The target is a head-tail joining protein, and the binder is a 117-residue nanobody. The site considered here spans several of the target's strands and nearby loops, with a mix of charged and hydrophobic side chains.

Target sequence: MLTPPMLSTHFVKNEVIRRPRKRLVRGRPVQDPPEIYIVEGSFQPVLKSTDTMQLPEGERTKKALKVYTRNHTTLREANEAEDGWDADQFWWKGELYEVVKTASYDMRVLDHVKAMCVRVEGT

Starting nanobody: EVQLVESGGGLVQPGGSLTLSCAASGFISSIYITAWYRQAPGKKRELVAFIRSDGSTRYMDSVKGRFTISRDNAKNSVYLQMNSLRAEDTAVYYCAAQSESPGGSSWGQGTLVTVSS

Co-folded model of the target and the binder:
Amino acid sequence: MLTPPMLSTHFVKNEVIRRPRKRLVRGRPVQDPPEIYIVEGSFQPVLKSTDTMQLPEGERTKKALKVYTRNHTTLREANEAEDGWDADQFWWKGELYEVVKTASYDMRVLDHVKAMCVRVEGT
Amino acid sequence: EVQLVESGGGLVQPGGSLTLSCAASGFISSIYITAWYRQAPGKKRELVAFIRSDGSTRYMDSVKGRFTISRDNAKNSVYLQMNSLRAEDTAVYYCAAQSESPGGSSWGQGTLVTVSS
């Protein structure tokens, strides 16, 4: 059985800054330093209005990427619980991006995660 | 276990240069990433730069173009060359080693860099 060539999609390895779960030390919240994690992903600019509408309303004016990951790697959105975590960040073409939303797709067929990411304001 | 020892911190004038060293010992074959972090008074410890076992490097925007991370495998050491130093670079600098597995970093004790006239 032959599969067609994957001519239009390119997956690359990229470093992700993953900020760990917050914890309490002596009753005070402590943010441990971020860890570096590797993902394999397709990083695509968000250019069309239909893609822009997938972003949260407050993020739609920001420069954005649509990212698909593979090989059991994934991007992680923030967890807003008291003991949660801040979203993953990564560099793309010299700019820092942060994950705003993730969704899993049918793992039996593609086994990947889609993430919507926006450029971090302020350098 | 991996042990890390930072050195090379000190007082330097704005615009000056300084080289930090991070010497590793113990189970150094497990190291996948060596990173420099810094913590200024009253601020969170932040990532500065890192180098992978394959030699590739990444820099945070605040130091890109001014700092260079490098490795000497013969000495089991990672260096941070800091040029064009600014007052905002004043911090305790820490090196950290990470394996490919998530969690569990080994840290040094830190070395103080003060940029002041």
């Amino acid at each position: 059985m032959l599969t067609p060539p994957m001519l239009s999609t390119h997956f690359v390895k990229n470093e992700v800054i993953r900020r760990p779960r917050k914890r309490l030390v002596r009753g005070r919240p402590v943010q441990d330093p971020p860890e570096i994690y590797i993902v394999e992903g397709s990083f695509q600019p968000v250019l069309k209005s239909t893609d822009t509408m997938q972003l949260p309303e407050g993020e739609r004016t920001k420069k954005a990427l649509k990212v698909y990951t593979r090989n059991h790697t994934t991007l992680r959105e923030a967890n807003e619980a008291e003991d949660g975590w801040d979203a993953d960040q990564f560099w793309w073409k010299g700019e820092l991006y942060e994950v705003v939303k993730t969704a899993s797709y049918d793992m039996r067929v593609l086994d990947h995660v889609k993430a919507m990411c926006v450029r971090v304001e302020g350098t | 276990e991996v042990q890390l020892v930072e050195s090379g911190g000190g007082l330097v004038q704005p615009g000056g240069s300084l080289t930090l060293s991070c010497a590793a010992s113990g189970f150094i074959s497990s190291i996948y990433i060596t990173a420099w972090y810094r913590q200024a008074p009253g601020k969170k410890r932040e990532l500065v730069a890192f180098i992978r076992s394959d030699g590739s490097t990444r820099y945070m925007d605040s130091v890109k173009g001014r700092f260079t991370i490098s490795r000497d495998n013969a000495k089991n050491s990672v260096y941070l060359q800091m040029n064009s130093l600014r007052a905002e670079d004043t911090a305790v600098y820490y090196c950290a080693a990470q394996s490919e597995s998530p969690g569990g970093s080994s840290w040094g004790q830190g070395t103080l860099v003060t940029v002041s006239s």

Numbering runs sequentially along each chain, with no antibody scheme. All structures and binding outcomes here are computed, with no measurement behind them. The starting nanobody, which cannot be placed on the target with confidence, is the first running best.

## Variant 1: positions 102 and 105

Could glycine in place of Pro102 and alanine in place of Ser105, both in the binder's CDR3 loop, weaken the interaction?

Prediction: Unlikely; they should strengthen it. The nanobody now has a credible pose, although neither new residue keeps hold of the target. Removing a rigid proline may free the loop, but the paired substitutions cannot be credited separately. Both enter the running best.

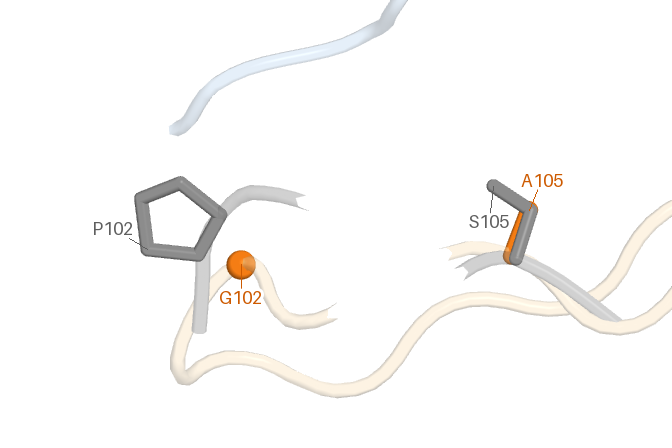
Glycine in place of Pro102 and alanine in place of Ser105, with the old binder laid onto the new pose: old side chains are gray, new ones orange, and target residues, blue elsewhere, are too distant to draw. In every panel, a dashed line is a polar contact in that particular model; the text follows the consensus of the predictions, so the two can differ.

## Variant 2: position 98

Does tyrosine in place of Gln98, in CDR3, leave binding unchanged?

Prediction: No, binding goes down. Gln98 rests against the target's Ile36 and hydrogen-bonds to its backbone, whereas tyrosine yields no reliable pose. A bulky ring probably cannot reproduce the slim amide's bonding geometry. Glutamine stays.

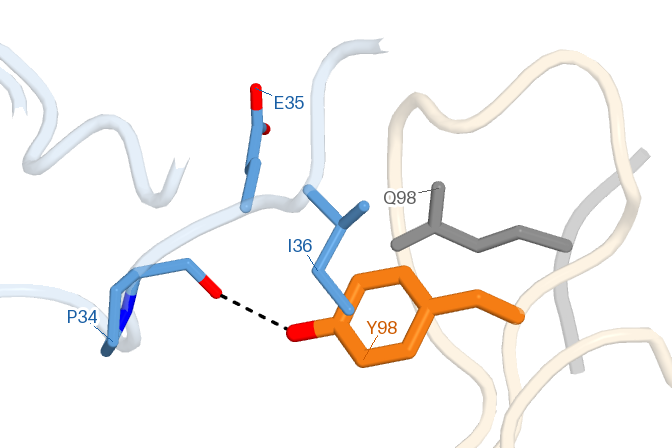
Tyrosine in place of Gln98, beside target Pro34, Glu35 and Ile36.

## Variant 3: position 100

Does glutamine in place of Glu100, in CDR3, sacrifice binding strength?

Prediction: Yes, strength is sacrificed. Glu100 lies against the target's Lys13 in a salt bridge; neutral glutamine only grazes target Ile38. Binder Asp61 gains contact with target Thr123, while binder Phe50 loses target Ile17. The missing charge is a plausible cause, and glutamate is kept.

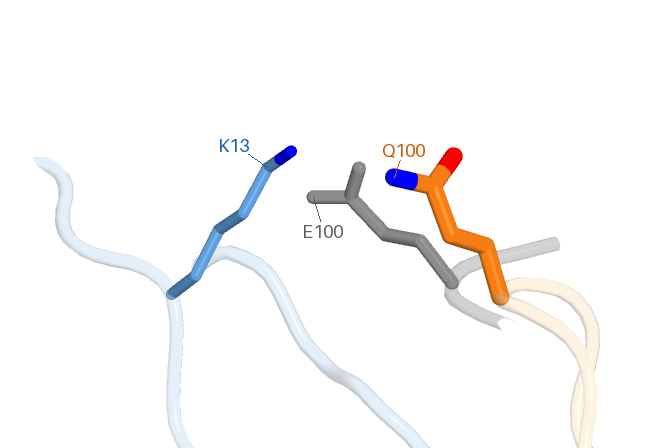
Glutamine in place of Glu100, beside target Lys13.

## Variant 4: positions 50 and 52

What is your verdict on valine in place of Phe50 with histidine in place of Arg52, both in CDR2: a help, a hindrance, or neither?

Prediction: A major hindrance. Phe50 nestles against the target's Glu15, Ile17, Ile36 and Trp91, and Arg52 forms a salt bridge with that glutamate. The variant cannot be placed reliably and is dropped. Valine covers less surface and histidine is mostly uncharged, so either could be responsible.

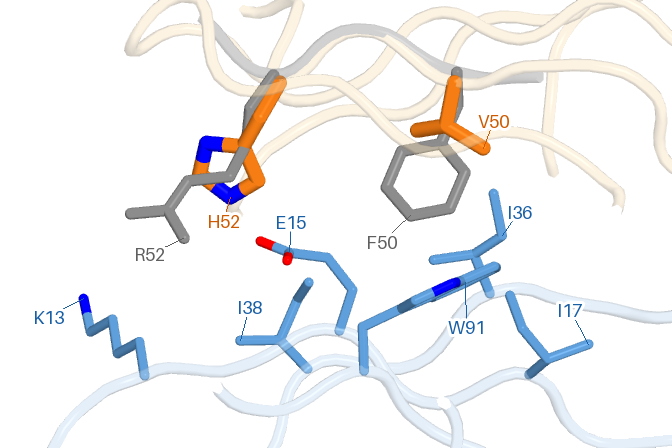
Valine in place of Phe50 and histidine in place of Arg52, laid onto the earlier pose near target Glu15, Ile17, Ile36 and Trp91.

## Variant 5: positions 33 and 100

Could threonine in place of Ile33 in CDR1, with arginine in place of Glu100 in CDR3, weaken the interaction?

Prediction: Yes, it likely weakens it greatly. Ile33 makes hydrophobic contact with target Ile36, and Glu100 pairs with target Lys13; after the substitutions, no convincing pose remains. Threonine is smaller and more polar, and arginine could repel the lysine, but their effects cannot be separated. Neither is kept.

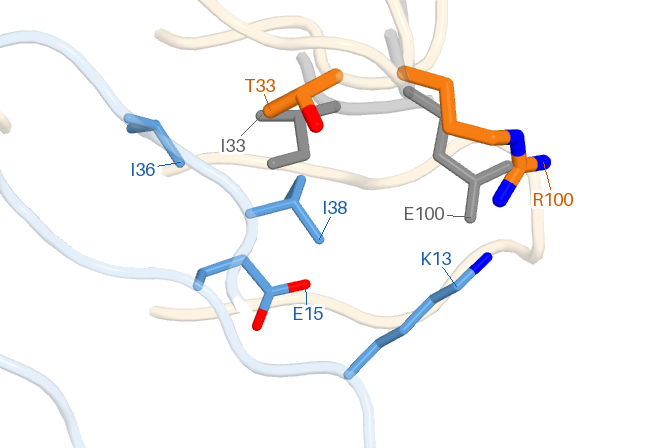
Threonine in place of Ile33 and arginine in place of Glu100, with target Lys13, Glu15, Ile36 and Ile38.

## Variant 6: position 50

Does serine in place of Phe50, in CDR2, leave binding unchanged?

Prediction: No, binding falls steeply. The pose becomes uncertain, presumably because a small hydroxyl group cannot fill the ring's space among the target's Glu15, Ile17, Ile36 and Trp91. This lone substitution shows that Phe50 matters to the model even with Arg52 intact. Phenylalanine stays.

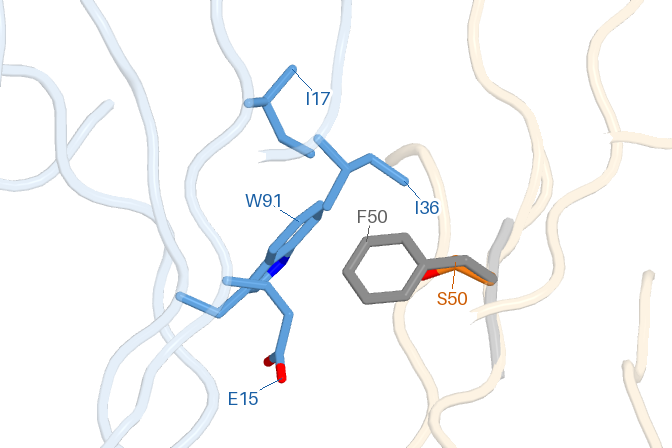
Serine in place of Phe50, laid onto the earlier pose among target Glu15, Ile17, Ile36 and Trp91.

## Variant 7: position 32

Does leucine in place of Tyr32, in CDR1, sacrifice binding strength?

Prediction: No, strength improves. Tyrosine presses on target Ile38, which leucine only brushes. Binder Ser101 now meets Ile38 and hydrogen-bonds to its backbone, and binder Arg58 gains a hydrogen bond to target Asn14. In exchange, binder Gln98 loses its packing against target Ile36, and binder Glu100 its salt bridge with target Lys13. The smaller side chain may let CDR3 settle closer to the strand. Leu32 joins the running best.

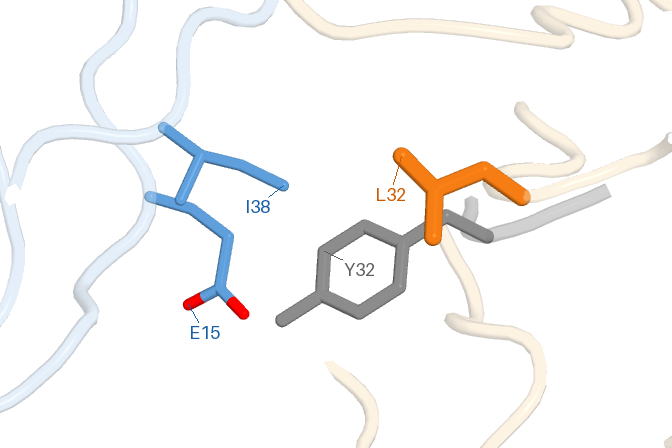
Leucine in place of Tyr32, with target Glu15 and Ile38.

## Variant 8: positions 52 and 58

Is tyrosine in place of Arg52 with serine in place of Arg58, both in CDR2, a help, a hindrance, or neither?

Prediction: A severe hindrance. Both arginines form salt bridges with target Glu15, and Arg58 also engages target Asn14 and Trp91. Without them the nanobody finds no dependable position, plausibly because the glutamate loses its positive partners. The arginines stay.

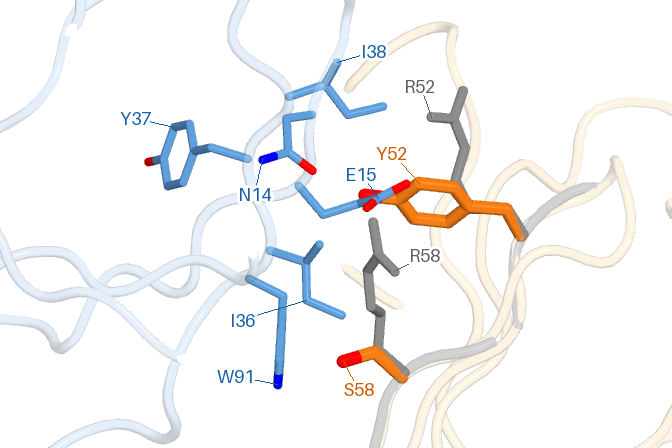
Tyrosine in place of Arg52 and serine in place of Arg58, laid onto the earlier pose near target Asn14, Glu15 and Trp91.

## Variant 9: position 101

Could arginine in place of Ser101, in CDR3, weaken the interaction?

Prediction: Yes, and by a wide margin. Serine tucks against target Ile38 and bonds to its backbone, while arginine leaves the pose unresolved. There is probably too little room for a long, charged side chain so near the strand. Serine is retained.

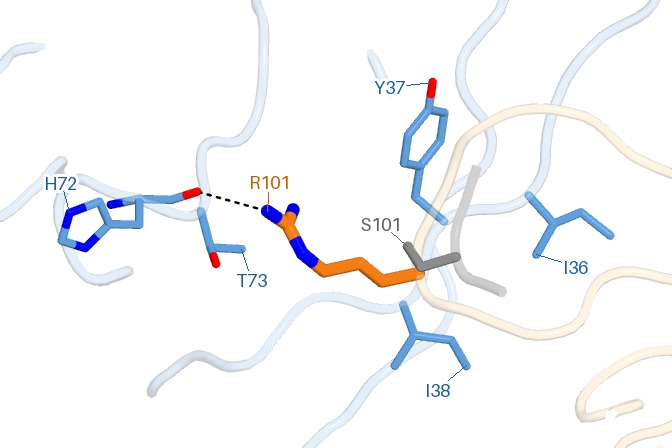
Arginine in place of Ser101, with target Ile36, Tyr37, Ile38, His72 and Thr73.

## Variant 10: positions 56 and 98

Do lysine in place of Ser56 in CDR2 and isoleucine in place of Gln98 in CDR3 leave binding unchanged?

Prediction: No, binding goes down. Ser56 skims target Glu15, and lysine finds no lasting partner. Isoleucine only grazes target Ile36, without glutamine's hydrogen bond. Binder Ile33 gains contact with target Ile38, but binder Ser101 lets go of it, and binder Arg58 loses target Asn14. Lost hydrogen bonds may explain the decline, though neither substitution is isolated. Both are discarded.

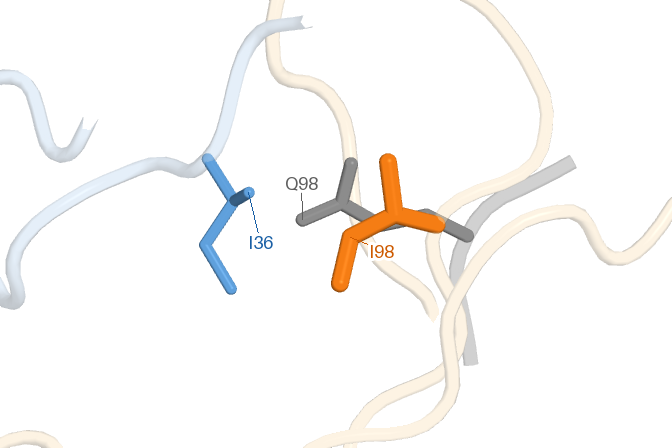
Isoleucine in place of Gln98, beside target Ile36.

## Variant 11: proline at 102

Does proline in place of Gly102, restoring the starting CDR3 residue, sacrifice binding strength?

Prediction: Yes, a great deal of it. In the running best, Gly102 by now shares a backbone-to-backbone hydrogen bond with target Ile36. Proline restricts the backbone and lacks an amide hydrogen, either of which could explain why no trustworthy pose survives. Glycine stays.

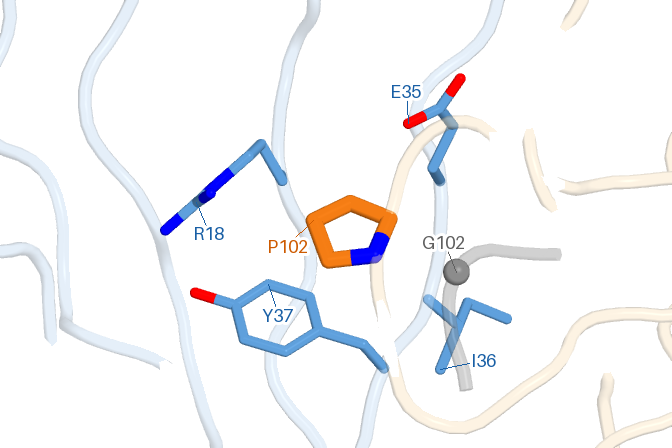
Proline in place of Gly102, with target Arg18, Glu35, Ile36 and Tyr37.

## Variant 12: leucine at 102

How would you judge leucine in place of Gly102: a help, a hindrance, or neither?

Prediction: A large hindrance. Leucine has the backbone groups to bond with target Ile36 as glycine does, yet the complex cannot be modelled confidently. This suggests that glycine's small size or flexibility matters too. The running best stands.

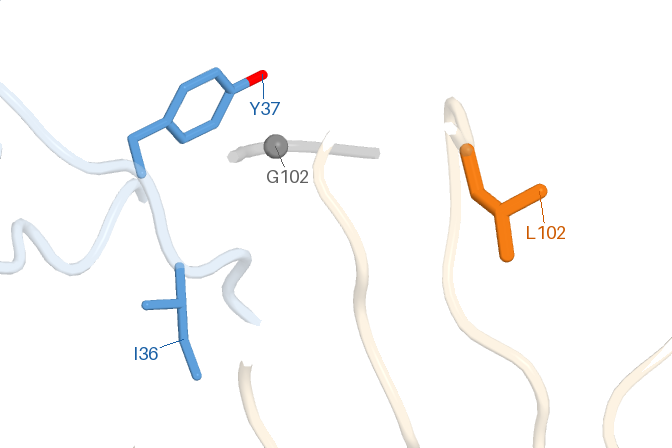
Leucine in place of Gly102, laid onto the earlier pose beside target Ile36 and Tyr37.

## Variant 13: positions 28 and 98

Could threonine in place of Ile28 in CDR1, with tyrosine in place of Gln98 in CDR3, weaken the interaction?

Prediction: Yes, it likely does. Position 28 has no persistent contact either way. Tyr98 trades the hydrogen bond to target Ile36 for packing against Ile36 and Ile38, and the pose shifts. The binder's framework Tyr37 leaves target Pro33 and Pro34 to bond with the Ile36 backbone, while binder Ile33 reaches target Glu15 and Ile38. The new contacts apparently do not repay the loss, and both substitutions are dropped.

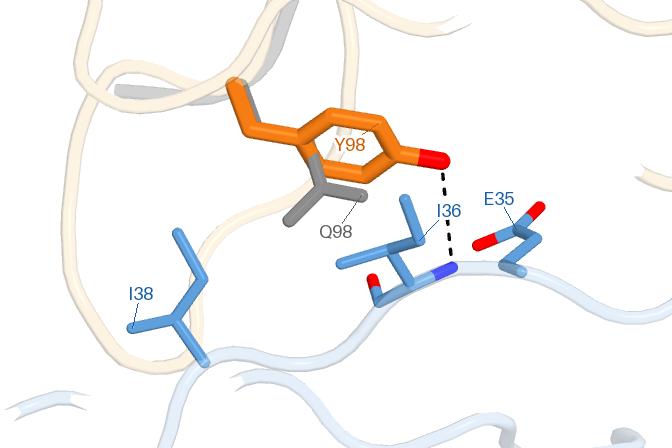
Tyrosine in place of Gln98, with the old binder laid onto the new pose near target Glu35, Ile36 and Ile38.

## Variant 14: valine at 58

Does valine in place of Arg58, in CDR2, leave binding unchanged?

Prediction: No, binding drops sharply. Arginine hydrogen-bonds to the target's Asn14, pairs with its Glu15 and leans on its Trp91. Short, nonpolar valine lacks that reach and charge, which probably explains why the variant has no settled pose. Arg58 remains.

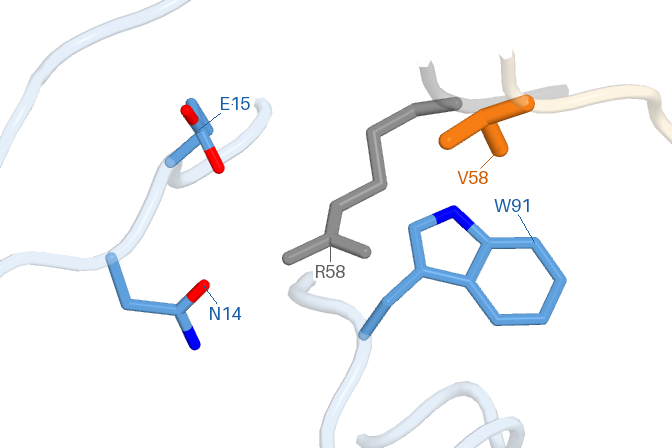
Valine in place of Arg58, with target Asn14, Glu15 and Trp91.

## Variant 15: valine at 102

Does valine in place of Gly102, in CDR3, sacrifice binding strength?

Prediction: Yes, strength is lost. Valine rests on the target's Tyr37 but forfeits the backbone bond to its Ile36. Hydrogen bonds from binder Ser101 to target Ile38 and binder Arg58 to target Asn14 also disappear, although binder Ile33 gains contact with Ile38. A side chain here seems to push the loop off the strand, and glycine is kept.

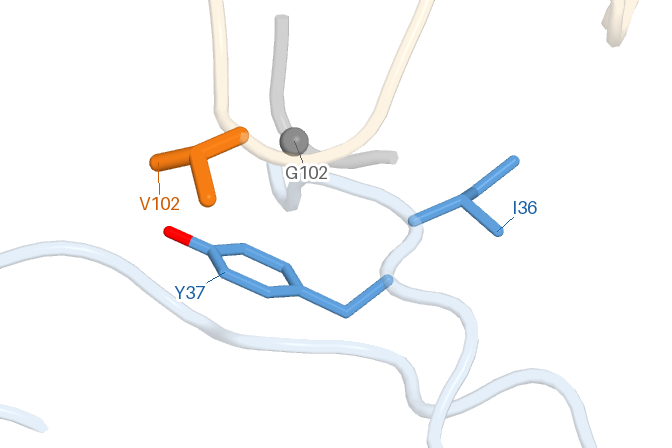
Valine in place of Gly102, beside target Ile36 and Tyr37.

## Variant 16: glycine at 58

Would you call glycine in place of Arg58, in CDR2, a help, a hindrance, or neither?

Prediction: A serious hindrance. No side chain remains to meet the target's Asn14, Glu15 and Trp91, and the placement becomes doubtful. Since valine fares similarly, the likely cause is the loss of arginine's own interactions. The substitution is set aside.

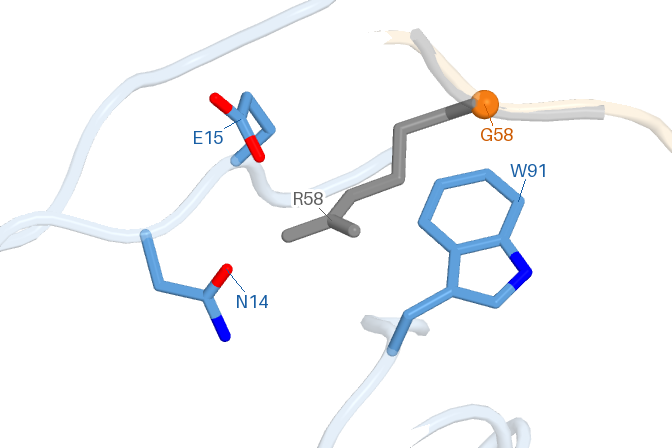
Glycine in place of Arg58, laid onto the earlier pose near target Asn14, Glu15 and Trp91.

## Variant 17: position 104

Could proline in place of Gly104, in CDR3, weaken the interaction?

Prediction: Unlikely; it should strengthen it. Neither residue touches the target consistently, but binder Ser101 gains contact with target Tyr37, and the binder's framework Lys64 hydrogen-bonds to the backbone of target Gly94. Proline may stiffen the loop in a useful shape, an indirect effect the contacts cannot establish. Pro104 enters the running best.

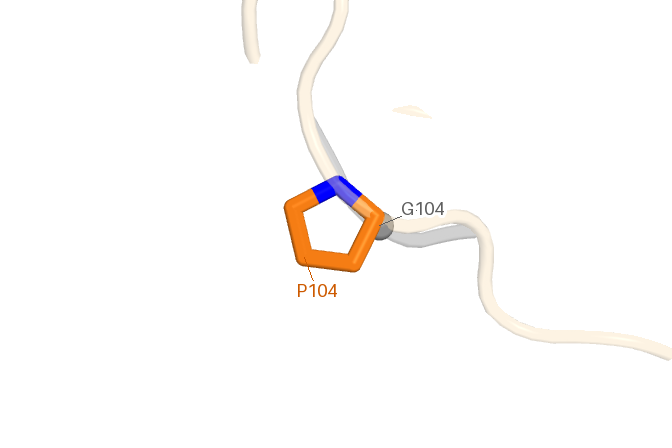
Proline in place of Gly104, with no target residue near enough to draw.

## Variant 18: position 32

Does tyrosine in place of Leu32, restoring the starting CDR1 residue, leave binding unchanged?

Prediction: No, binding falls a long way. Leucine touches target Ile38 only lightly, yet with tyrosine no secure pose emerges. Earlier designs hold a pose with Tyr32, so the ring may conflict with the present arrangement of CDR3; direct contacts do not explain so large a loss. Leucine stays.

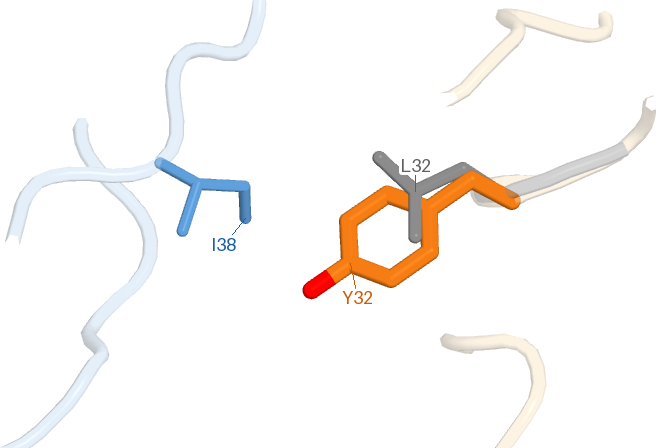
Tyrosine in place of Leu32, laid onto the earlier pose beside target Ile38.

## Variant 19: position 33

Does leucine in place of Ile33, in CDR1, sacrifice binding strength?

Prediction: Yes, heavily. Isoleucine sits against target Ile36, whereas the leucine variant cannot be positioned with confidence. The two are equal in size and differ in branching, so shape appears to matter beyond hydrophobicity. Isoleucine is retained.

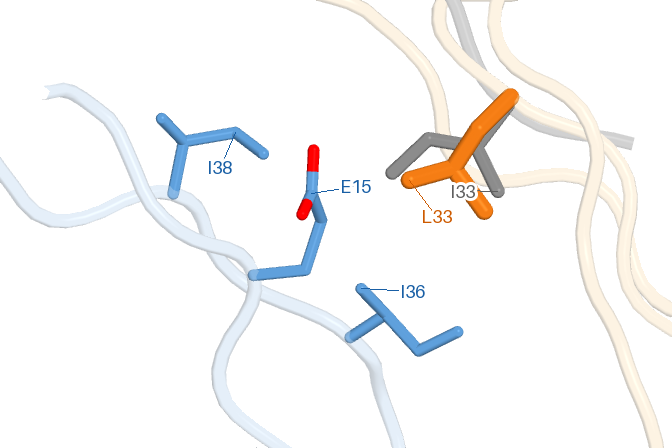
Leucine in place of Ile33, with target Glu15, Ile36 and Ile38.

## The final design

The overall best is variant 17: EVQLVESGGGLVQPGGSLTLSCAASGFISSILITAWYRQAPGKKRELVAFIRSDGSTRYMDSVKGRFTISRDNAKNSVYLQMNSLRAEDTAVYYCAAQSESGGPASWGQGTLVTVSS

It carries leucine in place of Tyr32, glycine in place of Pro102, proline in place of Gly104 and alanine in place of Ser105. It is predicted to bind far better than the start, with moderate confidence in the modelled interface.

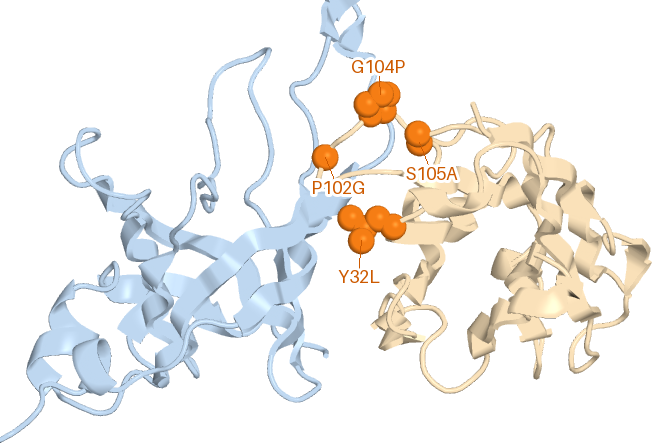
The whole final complex, with the target pale blue, the binder pale orange and side chains that differ from the start as orange spheres.

## What this target wants

The predictions favor a binder that follows the target's Ile36 to Ile38 strand and hydrogen-bonds to its backbone. CDR3 does this with glutamine at 98, a small serine at 101 and glycine at 102. Nearby, isoleucine suits binder position 33, while leucine at 32 and proline at 104 seem to help indirectly.

In CDR2, they favor an aromatic Phe50 against target Ile36 and Trp91, and arginines facing target Glu15. The case is clearest for Arg58, since Arg52 is never changed alone. The modelled framework contributes too, though no variant tests it: binder Tyr37, Lys44, Arg45 and Trp107 meet the target loop from Gln31 to Pro34, and binder Leu47, Met60 and Lys64 meet target Ile17, Trp91 and Gly94, respectively.

The predictions argue against shrinking binder Phe50, removing those arginines, enlarging positions 101 or 102, restoring Tyr32, or trading hydrogen bonds to the target's backbone for extra hydrophobic contact.